# Shaping a nanobody against a Lactobacillales HTH LytTR-type domain-containing protein

Target sequence: MNTYVTVQQENTQEHFQVSLHFSEDQLRLFRSRGFRRPTIQNLQLTEIKHLYINELMGSPIVSFFYRDRRYTFYQFGPAVIEYLKEHLVA

Starting nanobody (both chains numbered sequentially): EVQLVESGGGVVQPGRSLRLSCAASGFSVSNYGMHWVRQAPGKGLEWIGNINILGRTKYNPSLKSLVTISRDDSTNTLYLQMNSLRAEDTAIYYCARSDRVRVLSVSELEYWGKGTLVTVSS

This is the structural model for those sequences.
């Protein structure tokens, strides 16, 4: 499932598209990088903290901390926010 | 500063019902998973249940028919309703906040209240 993500760490910020995949214990993010090999991040669900679900300028977002980074996911198609909610909120 | 203050404990007769409250300050109860845990005399910590940020509840299977967890976002208060109290329900009852989306044990709960004592005695 595709979405747009912002990843913030201290004074740095990146914005990019990812494909999401939940397994039983992980959230996997696939980032395409043009001609380079895709980047894969595996987030352990037990290490996700400070889940925040709200709106940014009238659009739904899902945000959380993973280690020293804040991830913010945006509405990008009709189902991605609900997909995130159903798999993050236990 | 994060604070949790439990209240509503006391001496109650077997078969009665009791509602405990947990007043939270320094954060909004709707933004975190909130938990109730108890410790009977001479026993370990026993998880009772939680309410997640979407308002969905889960319960310890052994207690599911006896307890209900709710929250009031406007007063920033968490509740535990207990029914058909028995002598074995005598315990100190704690509320706690989880920073994690997945909690595997009570040892992972980061913020705790001081507890309120419930004594079930005839």
């Amino acid at each position: 499932m595709n979405t747009y993500v912002t990843v913030q760490q201290e004074n740095t910020q990146e914005h990019f598209q990812v494909s999401l995949h939940f397994s039983e214990d992980q959230l996997r993010l696939f980032r395409s990088r043009g001609f380079r090999r895709p980047t894969i991040q595996n987030l352990q669900l037990t290490e996700i903290k400070h889940l925040y679900i709200n709106e940014l300028m009238g659009s739904p977002i899902v945000s959380f901390f993973y280690r020293d980074r804040r991830y913010t996911f945006y509405q990008f198609g009709p189902a991605v926010i609900e997909y995130l909610k159903e798999h993050l909120v236990a | 500063e994060v604070q949790l203050v439990e209240s509503g404990g006391g001496v109650v007769q077997p078969g009665r019902s009791l509602r405990l409250s947990c007043a939270a300050s320094g954060f909004s109860v709707s933004n975190y998973g909130m938990h109730w845990v108890r410790q009977a005399p001479g026993k370990g910590l026993e998880w009772i249940g939680n309410i997640n940020i979407l308002g969905r509840t889960k319960y310890n299977p052994s207690l599911k028919s006896l307890v209900t967890i709710s929250r009031d976002d406007s007063t920033n208060t968490l509740y535990l309703q207990m029914n058909s109290l028995r002598a074995e329900d005598t315990a100190i009852y704690y509320c706690a906040r989880s920073d994690r989306v997945r909690v595997l044990s009570v040892s992972e709960l980061e913020y705790w209240g001081k507890g309120t004592l419930v004594t079930v005695s005839s």

Every structure and binding effect here is computed rather than measured, and reflects how a prediction model judges the interface.

## CDR3 and CDR2 contacts

What does R102I/E110S do to the starting design? Binder Arg102 touches target Leu45, Thr46 and Ala90 and hydrogen-bonds to the His87 and Leu88 backbone, while binder Glu110 forms a salt bridge with target Lys49.

The pair is predicted to diminish binding. Ile102 reaches only Leu45 and Thr46, Ser110 has no lasting contact, and binder Arg56 loses its salt bridge to target Glu86. The missing polar interactions are a likely cause.

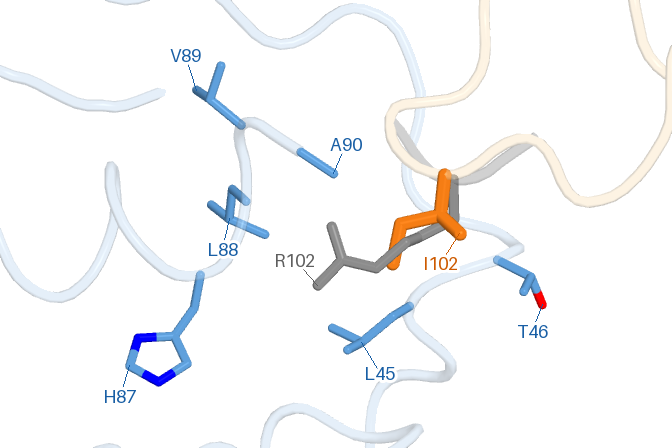
R102I, with the old side chain gray, the new one orange, and target Leu45, Thr46, His87 and Leu88 blue. Here and below, any dashes link polar atoms that lie close in one sampled model; the text follows the consensus of the predictions, so the two can differ.

How does R100S/R102N fare? Alongside Arg102, it replaces binder Arg100, which hydrogen-bonds to the target's Thr46 backbone and lies against the similarly charged Lys49.

Predicted binding diminishes sharply, and the nanobody has no reliable placement. Short polar side chains probably cannot match the arginines' reach.

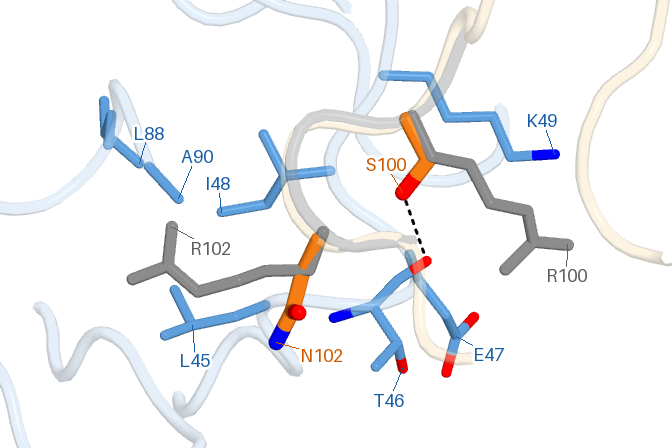
R100S/R102N near target Thr46, Lys49 and Leu88.

What follows from N52Y, given that binder Asn52 touches target Val89 and hydrogen-bonds to the Ala90 backbone?

This change is predicted to diminish binding. Tyr52 keeps the Val89 contact but loses the hydrogen bond, suggesting that asparagine's compact amide fits better. Binder Leu54 gains contacts, but the Arg56 salt bridge and Arg102's contact with target Ala90 disappear.

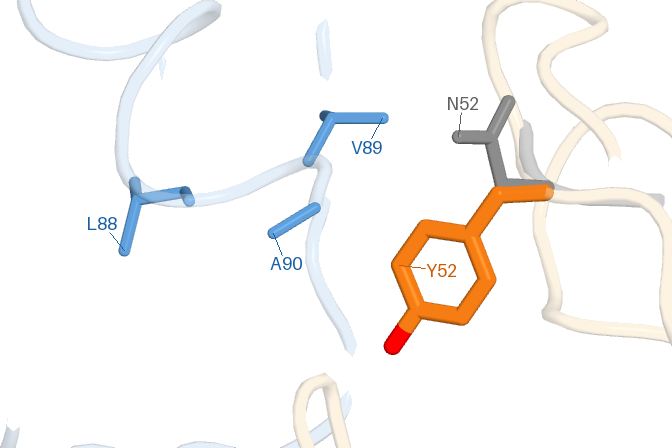
N52Y beside target Leu88, Val89 and Ala90.

And N52A/D99T? Besides Asn52, this replaces binder Asp99, which rests against target His50 and forms a backbone-to-backbone hydrogen bond with it.

Binding is predicted to diminish greatly. The model finds no dependable arrangement, so the contacts cannot show which change is responsible.

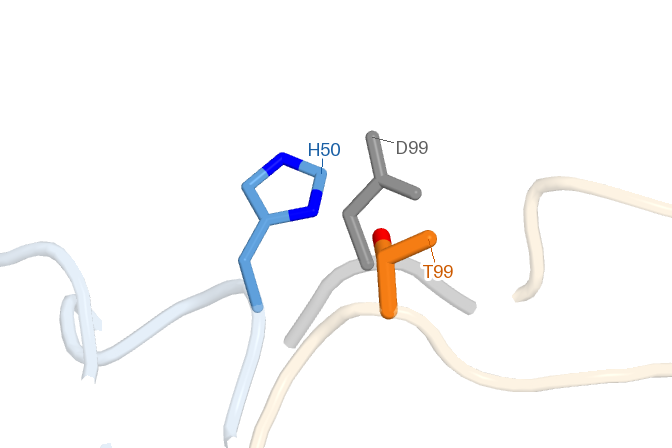
D99T beside target His50.

What happens with I53T/R100N, which replaces Arg100 together with binder Ile53, a residue nestled against target Leu51, Ile53 and Val89?

Predicted binding falls steeply, leaving the complex uncertain. A polar threonine may suit that hydrophobic patch poorly, though Asn100 could also contribute.

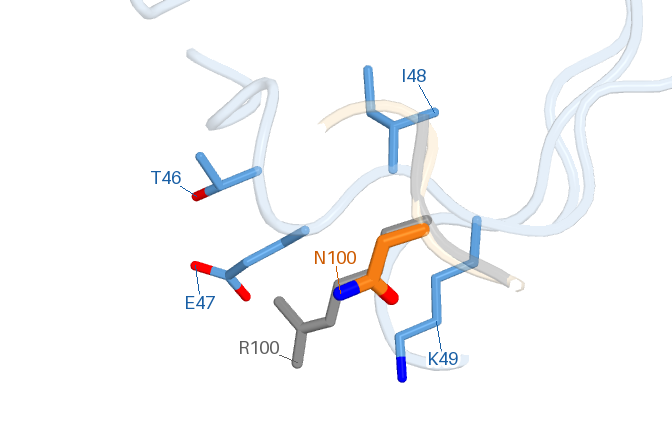
R100N near target Thr46, Glu47, Ile48 and Lys49.

## Around the target's Glu47 to Tyr52 stretch

How does Y32T/R100W compare? Binder Tyr32 touches and hydrogen-bonds to target His50, next to the Lys49 that binder Arg100 meets.

Predicted binding is essentially unchanged, and the start remains the running best. Trp100 spreads over target Glu47, Ile48 and Lys49, and binder Asp99 and Val101 gain contacts. Thr32 makes no stable contact and the Glu110 salt bridge disappears, so gains and losses may cancel.

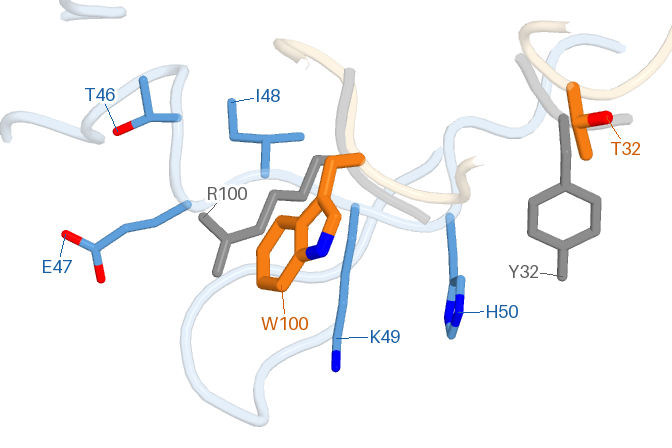
Y32T/R100W with target Glu47, Ile48, Lys49 and His50.

What does V101I do? Binder Val101 touches target Ile48 and Leu51, and its backbone hydrogen-bonds to that of Ile48.

It is predicted to boost binding and becomes the running best. Ile101 keeps those interactions and also reaches target Leu88, so its extra carbon probably fills hydrophobic space.

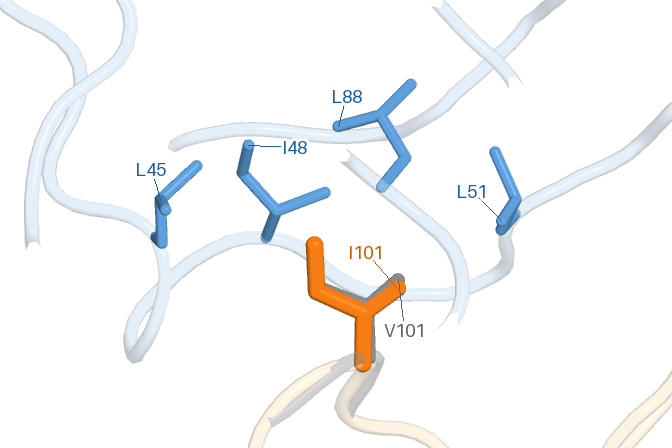
V101I among target Leu45, Ile48, Leu51 and Leu88.

What about R97K, where binder Arg97 only grazes target His50?

Predicted binding holds level, and the change is not kept. Lys97 has no persistent contact, consistent with a peripheral role. Binder Asp99 picks up target Lys49, while binder Arg100 loses its hydrogen bond.

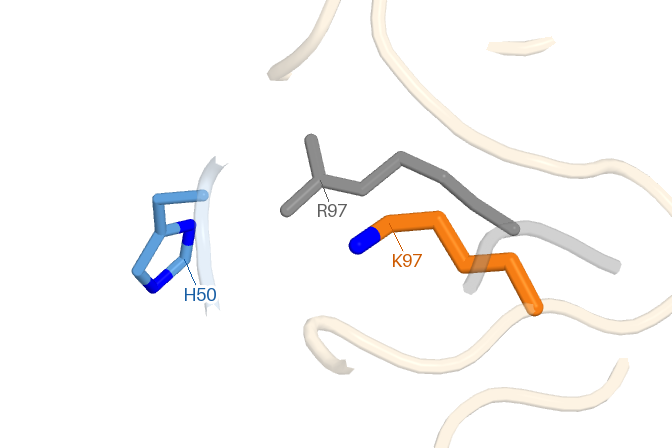
R97K near target His50.

How does N31M/R100Y turn out? Binder Asn31 just brushes target Leu51, and binder Arg100 still bonds to target Thr46 while lying against Lys49.

Together they are predicted to boost binding, and both carry forward. Met31 meets target Tyr52, while Tyr100 lies along target Glu47 and Lys49. New packing and relief of charge repulsion are plausible reasons, but this round cannot separate them.

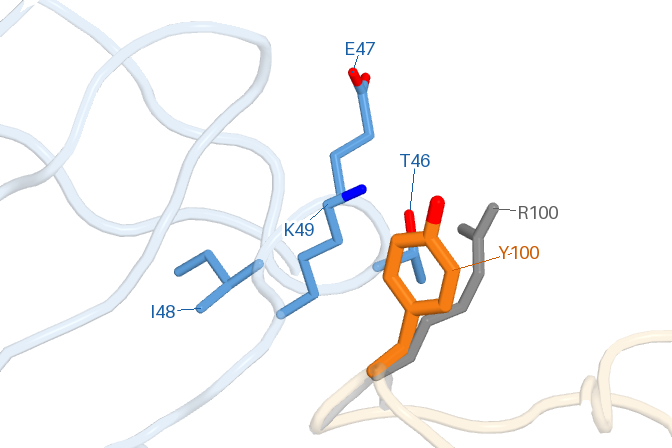
R100Y with target Thr46, Glu47, Ile48 and Lys49.

## The hydrophobic patch and its rim

What comes of R102Y, at the binder arginine that bonds to the target's His87 and Leu88 backbone?

This single change is predicted to diminish binding strongly. Tyr102 retains the packing partners and the His87 bond but loses the Leu88 bond. Arginine's branched, positive tip probably serves these backbone carbonyls better than a hydroxyl can.

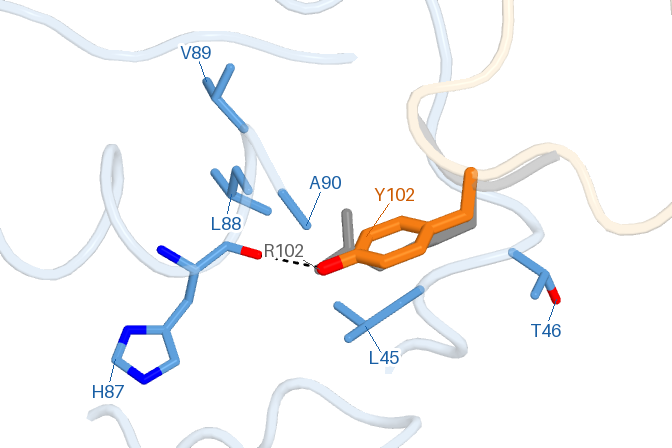
R102Y near target Leu45, Thr46, His87, Leu88 and Ala90.

Where does I53Q/I101V lead? Binder Ile53 touches target Leu51, Ile53 and Val89, and binder Ile101 touches target Ile48, Leu51 and Leu88.

Binding is predicted to diminish. Gln53 keeps only Val89, whereas Val101 retains its partners here. Thinner hydrophobic packing is a likely cause, despite added contacts from binder Leu54 and Arg56.

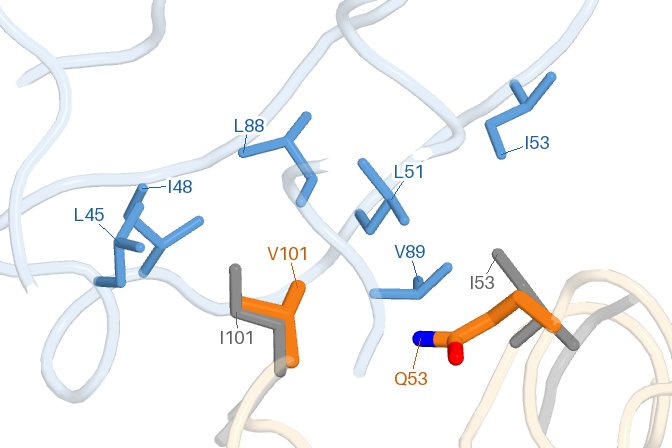
I53Q/I101V with target Ile48, Leu51, Ile53, Leu88 and Val89.

What is the effect of M31W on binder Met31, which rests against target Tyr52?

Predicted binding stays about the same, and Met31 remains. Trp31 leaves Tyr52 and merely skims target Leu51, suggesting that the Tyr52 contact is dispensable.

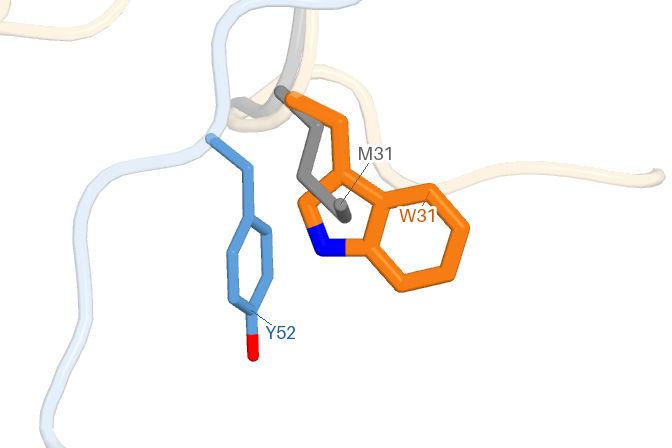
M31W beside target Tyr52.

What does E108D/E110S do, when neither binder glutamate has a lasting target contact in the running best?

The pair is predicted to boost binding and joins the running best. Neither Asp108 nor Ser110 engages the target steadily, so the contacts do not explain the gain.

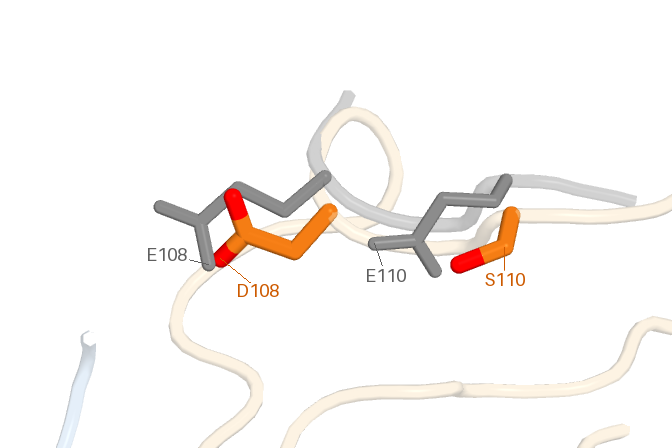
E108D/E110S, with no target residue close enough to draw.

## The CDR3 core and neighbouring loops

How does Y100H/I101W fare? Binder Tyr100 touches target Glu47 and Lys49, while binder Ile101 now sits among target Leu45, Ile48, Leu51 and Leu88.

It is predicted to diminish binding severely, with no trustworthy placement. Tryptophan may overfill the hydrophobic pocket, although histidine's share is unknown.

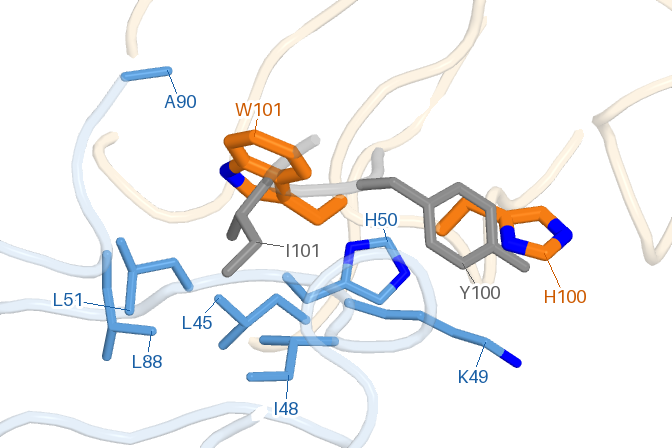
Y100H/I101W near target Leu45, Ile48, Lys49, Leu51 and Leu88.

What if Y100R/I101V returns those same binder positions to their starting residues?

Predicted binding diminishes sharply. Arg100 regains its bond to target Thr46 but again sits by positive Lys49, and Val101 loses target Leu45 and Leu88. Repulsion and looser packing probably combine.

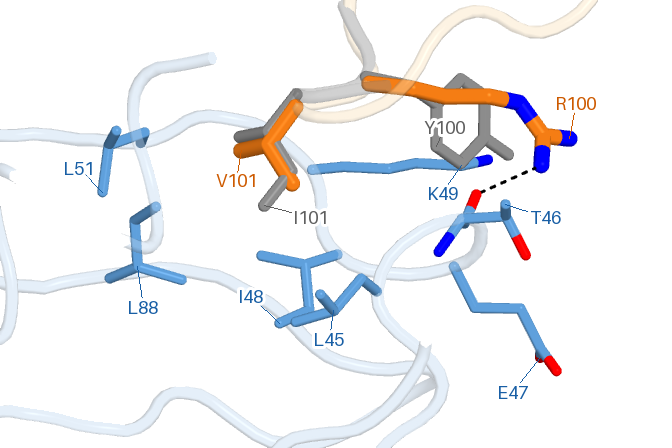
Y100R/I101V with target Leu45, Thr46, Lys49 and Leu88.

And N52Y/Y100L, which changes the binder residues that bond to target Ala90 and lie along Glu47 and Lys49, respectively?

A large loss of binding is predicted. Tyr52 again touches target Val89 without the hydrogen bond, and Leu100 reaches only Glu47. N52Y alone costs less in an earlier design, so leucine may add to the damage.

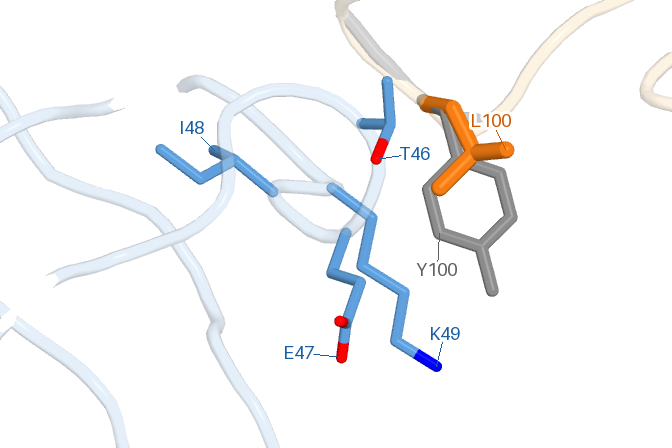
Y100L near target Thr46, Glu47, Ile48 and Lys49.

What results from L54V/R102W? Binder Leu54 touches target Val89, and binder Arg102 spans target Leu45, Thr46, Ala90 and the His87 and Leu88 backbone.

These changes are predicted to diminish binding greatly. Val54 still meets Val89, but binder Asn52 no longer does. Trp102 touches target Asp25, Leu45 and Thr46 without arginine's hydrogen bonds, whose absence probably contributes.

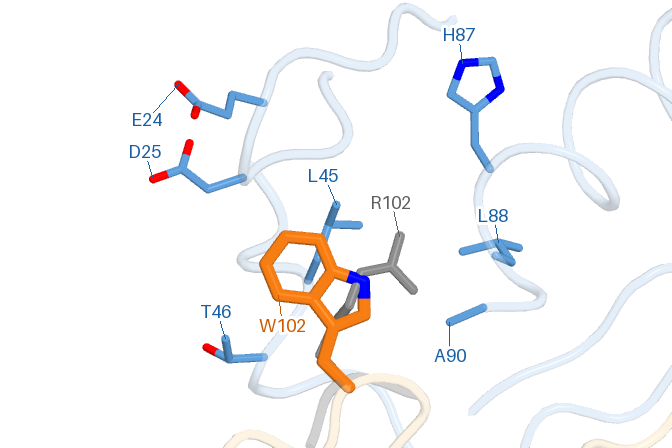
R102W near target Asp25, Leu45, Thr46, His87 and Leu88.

How does I53V/D99L compare, with binder Ile53 against target Leu51, Ile53 and Val89, and binder Asp99 paired with target His50?

Predicted binding drops steeply. Val53 reaches only Val89. Leu99 keeps the His50 interactions and adds target Lys49, but binder Tyr32 loses its His50 hydrogen bond. Either the reduced packing or that lost bond could matter.

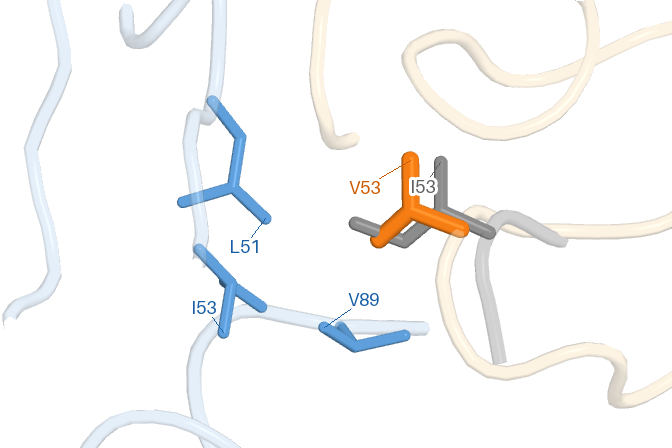
I53V beside target Leu51, Ile53 and Val89.

What does M31W do now that the binder carries Asp108 and Ser110, with Met31 still against target Tyr52?

Predicted binding is again little altered, so Met31 stays. Trp31 makes only glancing contact with target Leu51, which suggests a tolerant position.

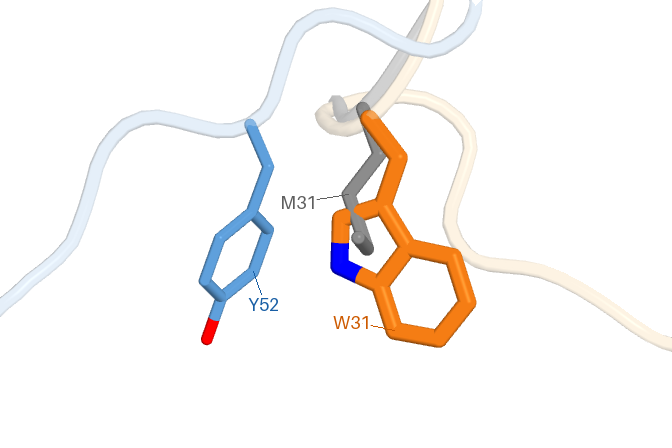
M31W near target Tyr52.

## The whole interface

The overall best design carries N31M/R100Y/V101I/E108D/E110S, which is predicted to boost binding greatly over the start.

Its sequence: EVQLVESGGGVVQPGRSLRLSCAASGFSVSMYGMHWVRQAPGKGLEWIGNINILGRTKYNPSLKSLVTISRDDSTNTLYLQMNSLRAEDTAIYYCARSDYIRVLSVSDLSYWGKGTLVTVSS

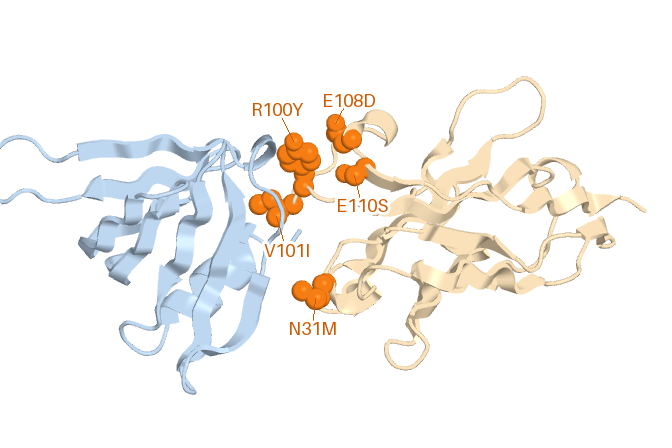
The final complex, with the target pale blue, the binder pale orange and side chains that differ from the start as orange spheres.

The predictions favor a binder anchored by CDR3. Arg102 supplies hydrogen bonds to the target backbone, and Ile101 fills the pocket formed by target Leu45, Ile48, Leu51 and Leu88. A large, uncharged aromatic such as Tyr100 appears to suit target Glu47 and Lys49, although that position is never changed alone.

In CDR2, they favor a compact amide at binder position 52 for the target's Ala90 backbone, and hydrophobic Ile53 and Leu54 around target Val89. Binder Tyr32 and Asp99 hold target His50, while binder position 31 accepts methionine or tryptophan. The binder's Asp108 and Ser110 are favored as a pair, for no evident reason.

The same predictions argue against replacing binder Arg102 or Asn52. From paired changes, they also caution against smaller or polar residues at 53, threonine or leucine at 99, and tryptophan at 101.